# Fitting an antibody to a charged patch on a bacterial protein

How does an antibody grip a surface where charged side chains sit among prolines and glycines? Charges are costly to pull out of water, and glycine offers little but backbone. That is the problem at this site on our target, a bacterial PBP family phospholipid-binding protein.

Target: MKYPLLLATLLALPLSAQAERFVLESNALSNGKTLSQAQVFNGFGCHGDNQSPQLSWHGAPANTRSFAVTVYDPDAPTGSGWWHWTVFDLPADTQALAAGAGNPGGALPTGAHQGRTDFGTQGFGGACPPVGDKPHRYQFTVWALDVDKLGVDENASGAMVGFFLRAHALASTSITARYGR

Starting antibody Fv: VH: EVQLVESGGGLVQPGGSLRLSCAASGFTFSEFAMNWVRQAPGKGLEWVGEIKKKSYSYTTHYAESVKGRFTISRDDSKNSLYLQMNSLKTEDTAVYYCARAFVGAGGDEDSDTRKDPWGQGTTVTVSS VL: DIVMTQTPLSLSVTPGQPASISCKSSQSLEDKDGFQDLNWVLQKPGQSPQRLIYEVSNRLSGVPDRFSGSGSGTDFTLKISRVEAEDVGVYYCMQDYTLITFGQGTKLEIK

Here is the predicted structure of the unmutated complex.
Amino acid sequence: MKYPLLLATLLALPLSAQAERFVLESNALSNGKTLSQAQVFNGFGCHGDNQSPQLSWHGAPANTRSFAVTVYDPDAPTGSGWWHWTVFDLPADTQALAAGAGNPGGALPTGAHQGRTDFGTQGFGGACPPVGDKPHRYQFTVWALDVDKLGVDENASGAMVGFFLRAHALASTSITARYGR
Amino acid sequence: EVQLVESGGGLVQPGGSLRLSCAASGFTFSEFAMNWVRQAPGKGLEWVGEIKKKSYSYTTHYAESVKGRFTISRDDSKNSLYLQMNSLKTEDTAVYYCARAFVGAGGDEDSDTRKDPWGQGTTVTVSS
Amino acid sequence: DIVMTQTPLSLSVTPGQPASISCKSSQSLEDKDGFQDLNWVLQKPGQSPQRLIYEVSNRLSGVPDRFSGSGSGTDFTLKISRVEAEDVGVYYCMQDYTLITFGQGTKLEIK
């Protein structure tokens, strides 16, 4: 005459971590939009602020060992584009770079390195396409890598960095902006 | 003030030739690609061709309708753009405009490159 | 060549009313980076053409904000939220993805 109410406890499965897409975001950049003067070079006839943009990302593959960030102009009439910024050996727990991280005195995570841009220096060099060209594309890419260290040093060209990135990339994601003058 | 002035239009018989000129002033001509665009009577705009600047080796491209008959050239020392038209057809009858390539980006407004200067046009009539 | 097809070819609008012009390309204008090289050009009566919009939706300096562009892939639209008398003329879509081609034009008139 007594029914013990056996409440079948539905064990609440932890919310399944839905596989996120690898996404790059910025408060300074929008995919398919024109760069502001903040990311324009100061030199070669350009008068921008030359500030590296704020970047953040999420949804990297779980086995990511390090990150890299690159800025590349494929439209520069050099036969090999123009590498505006390379930063690599970002620790696996890196999720963002502050605005100005690629500038002198900028805050990069301990252990990160910057390669040589096609301006001839390490660090971020902003957009400065030739006057009168159709607007150039500027590809801001974050790379999730399967190694702790990329295996290149701070004298590496953009093409050299790019070669090693493609050899070790688990995933990459980009924001592409345009700029002309 | 940016100006583009076309000249050399006129009446020509089918199969004839004509050379158009475009004089540029008020900007650094050598820094821009240049275009020819035409408008037949009562019709819309039709791109004729382009010529790139020196850093792109003055490469030219043409609409299929004029390829092989028209040649675009430029003389940066004279700030001048040219259109040589050979083997003219009645369908080439139009007002011909020269236009500076639009650059458009950048958001800041310290450059005249955000305007698309076009000339007033020169009329070419091809008829027997 | 990329063919650009506009509709309508003629449009008569009461002042203050909206207008909409459609443009369809024969192939996608989207490059691998998501850019779409679609422009809108206006030729006012007796004037040389002038570009209003580049890259689908970006207004040139001095173009009123009642003009807006939208679309993707092969289908694009120019909208004028409130037509004014100075808006009369012929509107062209123009692609500069591969060389340059224009649509047939849309004549806008005030009724």

Every structure and effect on binding here is a computed estimate, presumably sensible but never measured. Numbering runs sequentially along each chain, and the CDRs are the antibody's binding loops. Each candidate is compared with the current lead, initially the starting design.

## 1. What does light-chain D33T do in CDR-L1?

Prediction: Computed binding goes down. Light-chain Asp33 forms a salt bridge with target Arg137, hydrogen-bonds to Gln139 and rests against Thr176. The threonine candidate cannot be placed reliably, plausibly because a neutral side chain cannot replace that charge pairing.

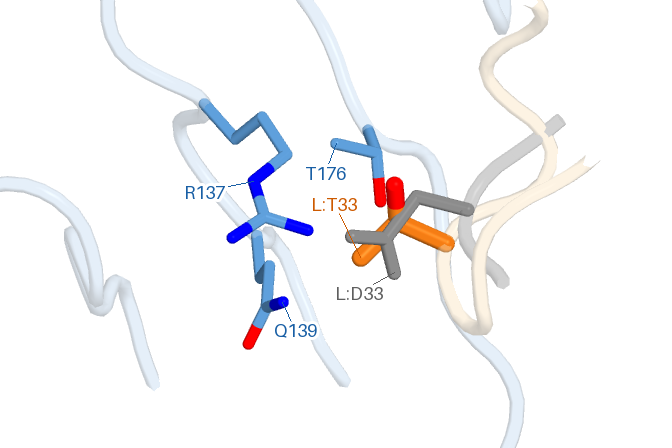
Light-chain D33T, with the old side chain gray, the new one orange, and target Arg137, Gln139 and Thr176 blue. Dashes in these pictures mark polar contacts in a single prediction; some don't hold up in repeat predictions, and the text doesn't count them.

## 2. How does heavy-chain D108Y fare in CDR-H3?

Prediction: The substitution is expected to be damaging. Heavy-chain Asp108 only grazes target Gln37, yet tyrosine leaves the binding arrangement uncertain. Added bulk or lost charge could be responsible.

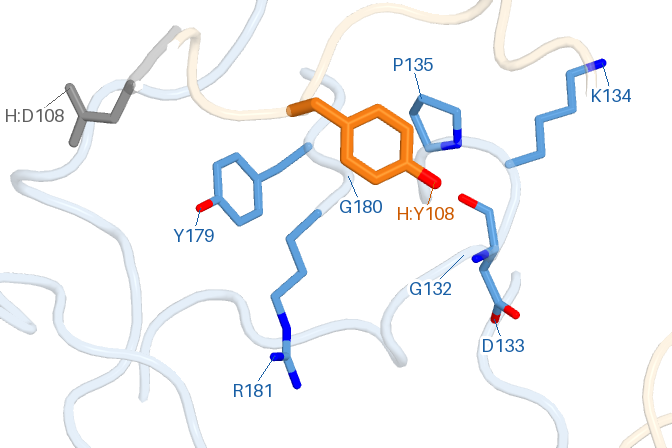
Heavy-chain D108Y laid onto the earlier design's pose, near target Gly132 to Pro135 and Tyr179 to Arg181.

## 3. What follows from light-chain E55Q in CDR-L2?

Prediction: Computed binding holds steady. Light-chain Glu55 forms a salt bridge with target Arg178, whereas neutral glutamine merely brushes Arg178 and Gly32. Light-chain Asp31 and Asp37 also pair with that arginine, which may cushion the loss. Glutamate stays.

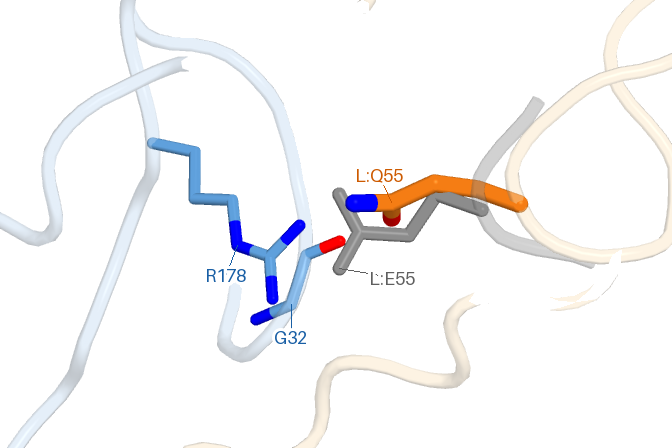
Light-chain E55Q beside target Gly32 and Arg178.

## 4. What happens with heavy-chain G106F in CDR-H3?

Prediction: Modelled binding falls. Heavy-chain Gly106 skims target Thr34, Gln37, Tyr179 and Gly180, and no dependable complex emerges with phenylalanine. The ring may not fit, or the loop may need glycine's flexibility.

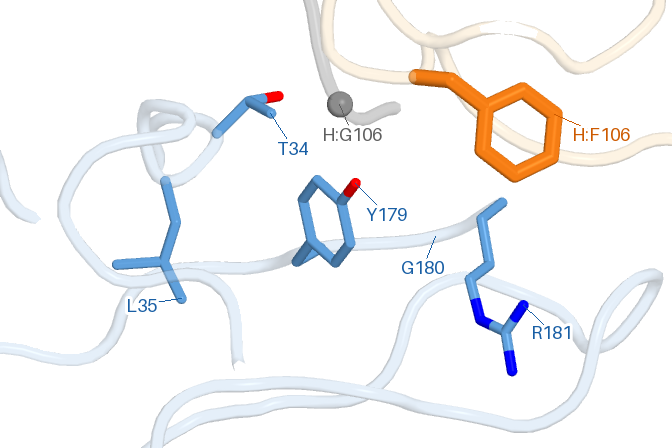
Heavy-chain G106F near target Thr34, Leu35 and Tyr179 to Arg181.

## 5. How does CDR-H3 respond to heavy-chain V103P?

Prediction: Proline is computed to be damaging. Heavy-chain Val103 lies against target Gly132, Gly180 and Arg181, while this candidate's placement is uncertain. Proline restricts the backbone and removes its amide hydrogen, so it may distort the loop.

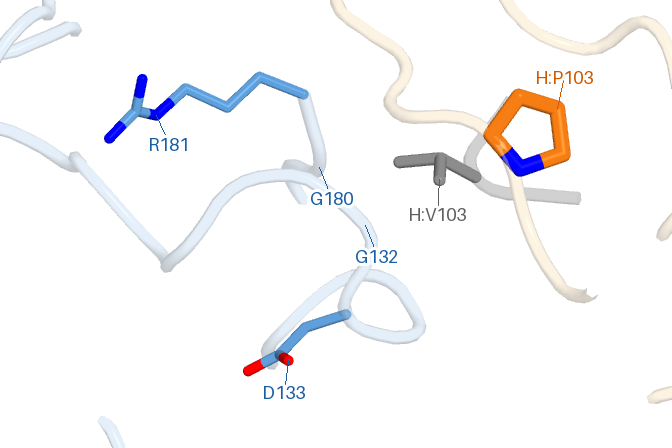
Heavy-chain V103P with target Gly132, Asp133, Gly180 and Arg181.

## 6. What does heavy-chain A105H do in CDR-H3?

Prediction: Histidine is expected to be tolerated, though it is not carried forward. Alanine's packing against target Pro135 gives way to a light touch on Gly180. Heavy-chain Val103 also loses target Gly180, and heavy-chain Thr113 loses target Arg181, suggesting that this packing is dispensable.

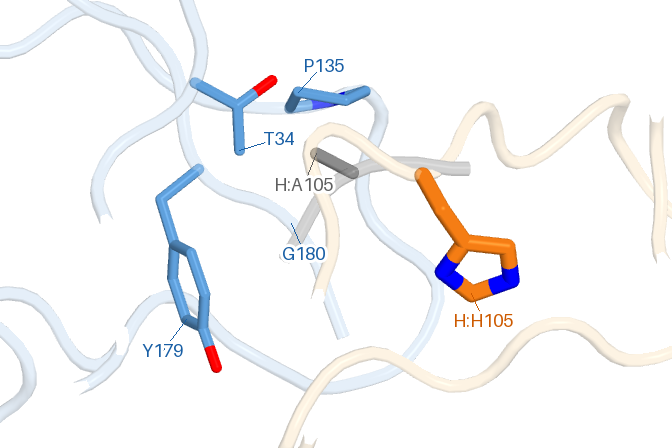
Heavy-chain A105H among target Thr34, Pro135, Tyr179 and Gly180.

## 7. What comes of light-chain K32L in CDR-L1?

Prediction: Computed binding drops. Light-chain Lys32 sits close to target Arg137, so removing its positive charge might seem helpful. Yet the leucine candidate has no trustworthy bound structure, and the contacts do not explain why.

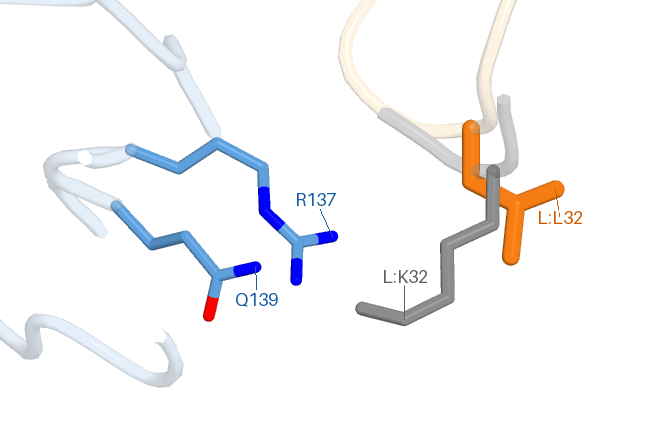
Light-chain K32L near target Arg137 and Gln139.

## 8. How does heavy-chain A105V fare in CDR-H3?

Prediction: Modelled binding is about the same, and alanine stays. Valine trades packing against target Pro135 for glancing contact with Thr34, Gly180 and Arg181. Like histidine, it seems to find little to grip.

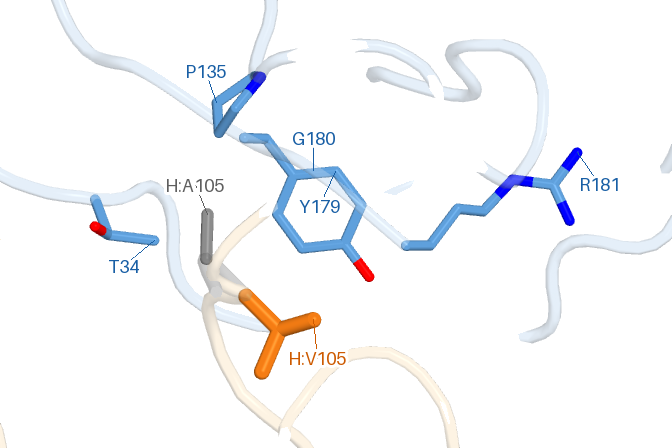
Heavy-chain A105V with target Thr34, Pro135 and Tyr179 to Arg181.

## 9. What is the effect of heavy-chain T113Y in CDR-H3?

Prediction: The substitution is computed to be tolerated. Heavy-chain Thr113 leans on target Arg181, while tyrosine finds no lasting partner on the target. That contact again looks expendable, but the ring offers no gain and is not kept.

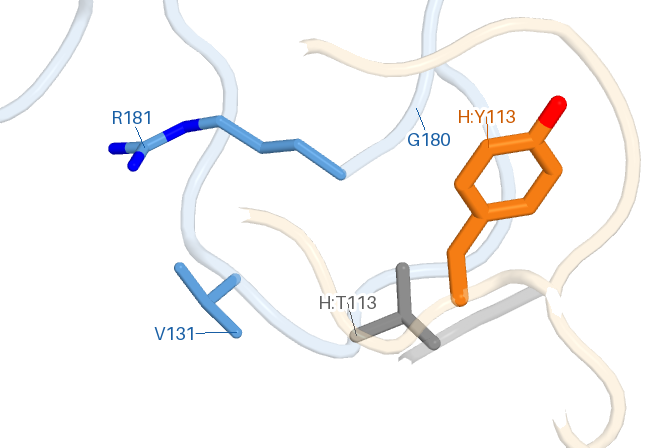
Heavy-chain T113Y near target Val131, Gly180 and Arg181.

## 10. What happens with heavy-chain E31D in CDR-H1?

Prediction: Computed binding goes up, making this candidate the current lead. Glutamate grazes target Val131 and Gly132, and aspartate brushes Asp133 as well, while heavy-chain Val103 loses its packing against target Gly180. The shorter acid may sit more easily beside this loop, though such faint contacts do not establish a cause.

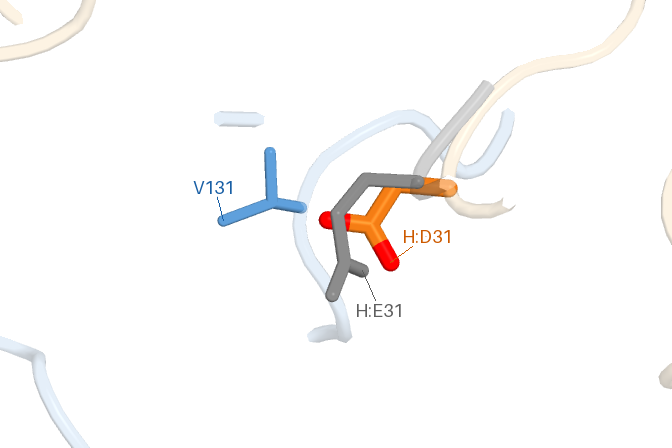
Heavy-chain E31D beside target Val131.

## 11. How does CDR-L1 respond to light-chain G34T?

Prediction: Little changes in computed binding, so glycine stays. Where glycine skims target Gly32, threonine hydrogen-bonds to target Asn31. Meanwhile, light-chain Asp31 loses its salt bridge to target Arg178, and light-chain Lys32 no longer sits near the like charge of target Arg137. Gains and losses may cancel.

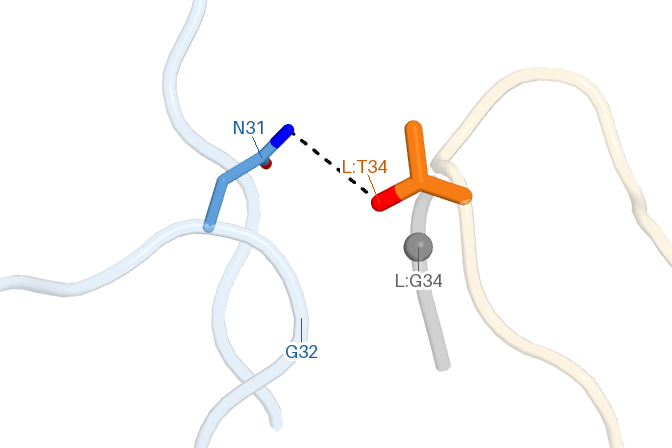
Light-chain G34T with target Asn31 and Gly32.

## 12. What does light-chain N58K do in CDR-L2?

Prediction: Lysine is expected to be advantageous and joins the current lead. Asparagine has no consistent target contact, whereas lysine just reaches target Thr34. Its length may help it find polar partners, although this slight touch is thin evidence.

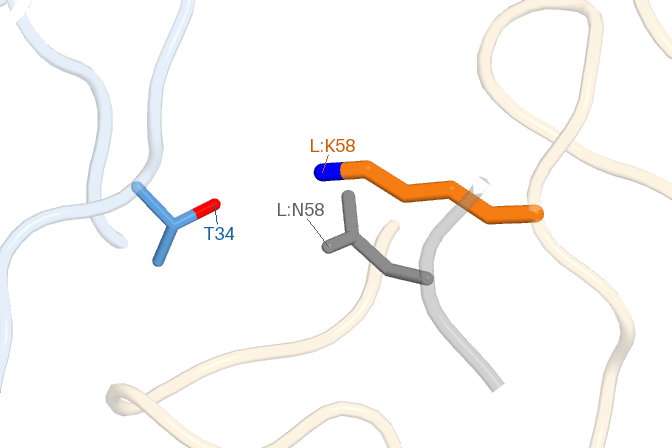
Light-chain N58K beside target Thr34.

## 13. What follows from heavy-chain G107E in CDR-H3?

Prediction: Computed binding stays level. Glycine lightly touches target Thr34, Leu35, Gln37, Tyr179 and Gly180. Glutamate instead rests against target Ser36 and hydrogen-bonds to the backbone of Gln37. The cost of ordering and partly dehydrating it may offset those contacts, and glycine is retained.

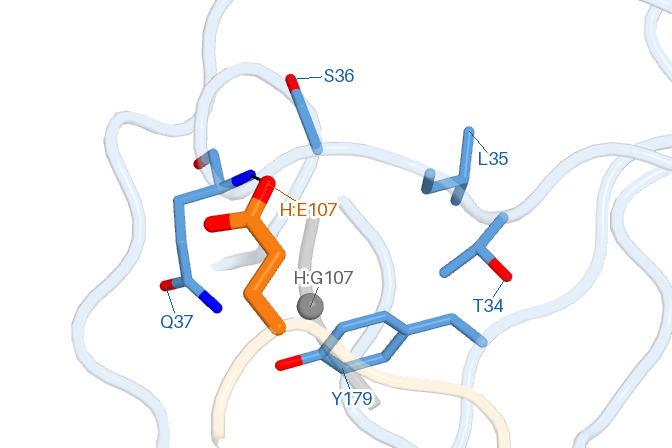
Heavy-chain G107E near target Thr34 to Gln37 and Tyr179.

## 14. What comes of heavy-chain A105G in CDR-H3?

Prediction: Modelled binding rises, and this candidate becomes the current lead. Alanine by now only brushes target Thr34 and Gly180, and glycine just grazes Pro135. The gains appear elsewhere: heavy-chain Val103 settles against target Asp133 and Lys134, and light-chain Asp33 against target Arg137. Since histidine and valine are tolerated in the starting design, backbone freedom seems a likelier explanation than relief of crowding.

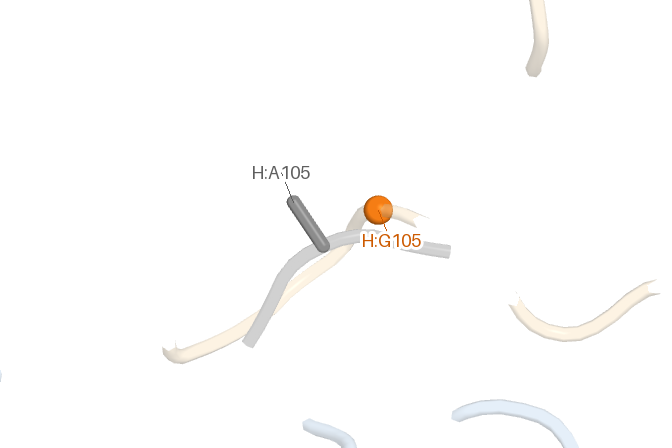
Heavy-chain A105G, with no target residue near enough to draw.

## 15. How does light-chain F35N fare in CDR-L1?

Prediction: Computed binding goes down sharply. Light-chain Phe35 spans target Gly32, Arg137, Thr176, Ala177 and Arg178, but asparagine retains only Arg178. Light-chain Asp33 also loses its packing against target Arg137. A small polar amide probably cannot replace a broad ring lying across these strands.

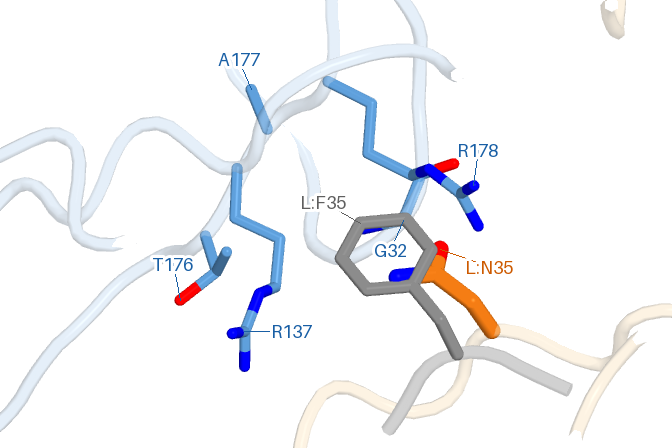
Light-chain F35N with target Gly32, Arg137 and Thr176 to Arg178.

## 16. What is the effect of heavy-chain V103L in CDR-H3?

Prediction: Leucine is expected to be damaging. It meets target Gly132 in place of valine's partners, Asp133 and Lys134. Heavy-chain Gly106 loses its backbone hydrogen bond to target Gly180, and heavy-chain Asp31 and light-chain Asp33 lose packing against target Val131 and Arg137, respectively. The longer side chain may shift the wider interface.

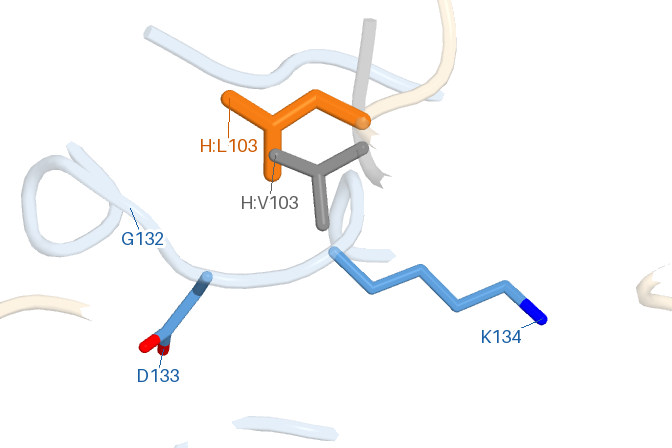
Heavy-chain V103L beside target Gly132, Asp133 and Lys134.

## The final design

Candidate 14 is the overall best, carrying heavy-chain E31D and A105G with light-chain N58K. Its computed binding is far better than the start's, and its interface is confidently predicted.

Final sequence: VH: EVQLVESGGGLVQPGGSLRLSCAASGFTFSDFAMNWVRQAPGKGLEWVGEIKKKSYSYTTHYAESVKGRFTISRDDSKNSLYLQMNSLKTEDTAVYYCARAFVGGGGDEDSDTRKDPWGQGTTVTVSS VL: DIVMTQTPLSLSVTPGQPASISCKSSQSLEDKDGFQDLNWVLQKPGQSPQRLIYEVSKRLSGVPDRFSGSGSGTDFTLKISRVEAEDVGVYYCMQDYTLITFGQGTKLEIK

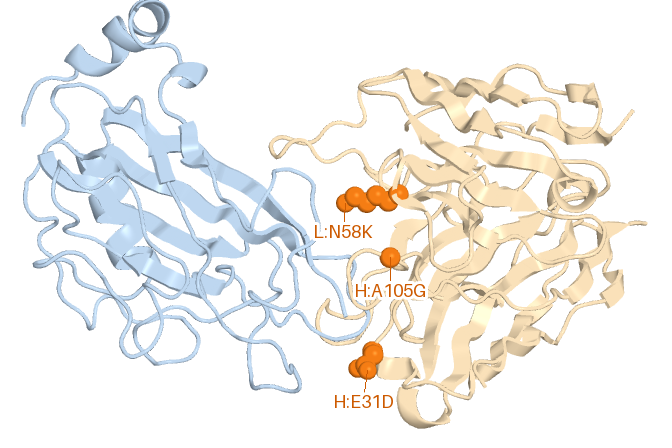
The final complex, with the target pale blue, the binder pale orange and side chains that differ from the start as orange spheres.

## What this target wants from a binder

Against the target's basic patch, the predictions favor an aromatic ring with acids nearby. Light-chain Phe35 covers the strands, and light-chain Asp33 pairs with target Arg137. Light-chain Asp37, Glu55 and Asp96 meet target Lys134 or Arg178, although neutralizing Glu55 alone is tolerated. Long light-chain Lys58 reaches the backbone of target Gly32.

At the target's Val131 to Lys134 loop, the predictions favor compact side chains at heavy-chain Asp31 and Val103. Heavy-chain Lys53, Tyr56 and Arg114 supply polar contacts there, though no candidate tests them. CDR-H3 does best with glycine at 105 and keeps Gly106, whose backbone bonds to target Gly180, and Asp108, which bonds to target Gln37.

The predictions argue against rings at heavy-chain 106 and 108, proline or leucine at heavy-chain 103, leucine at light-chain 32, threonine at light-chain 33 and, above all, trading light-chain Phe35 for a small polar side chain.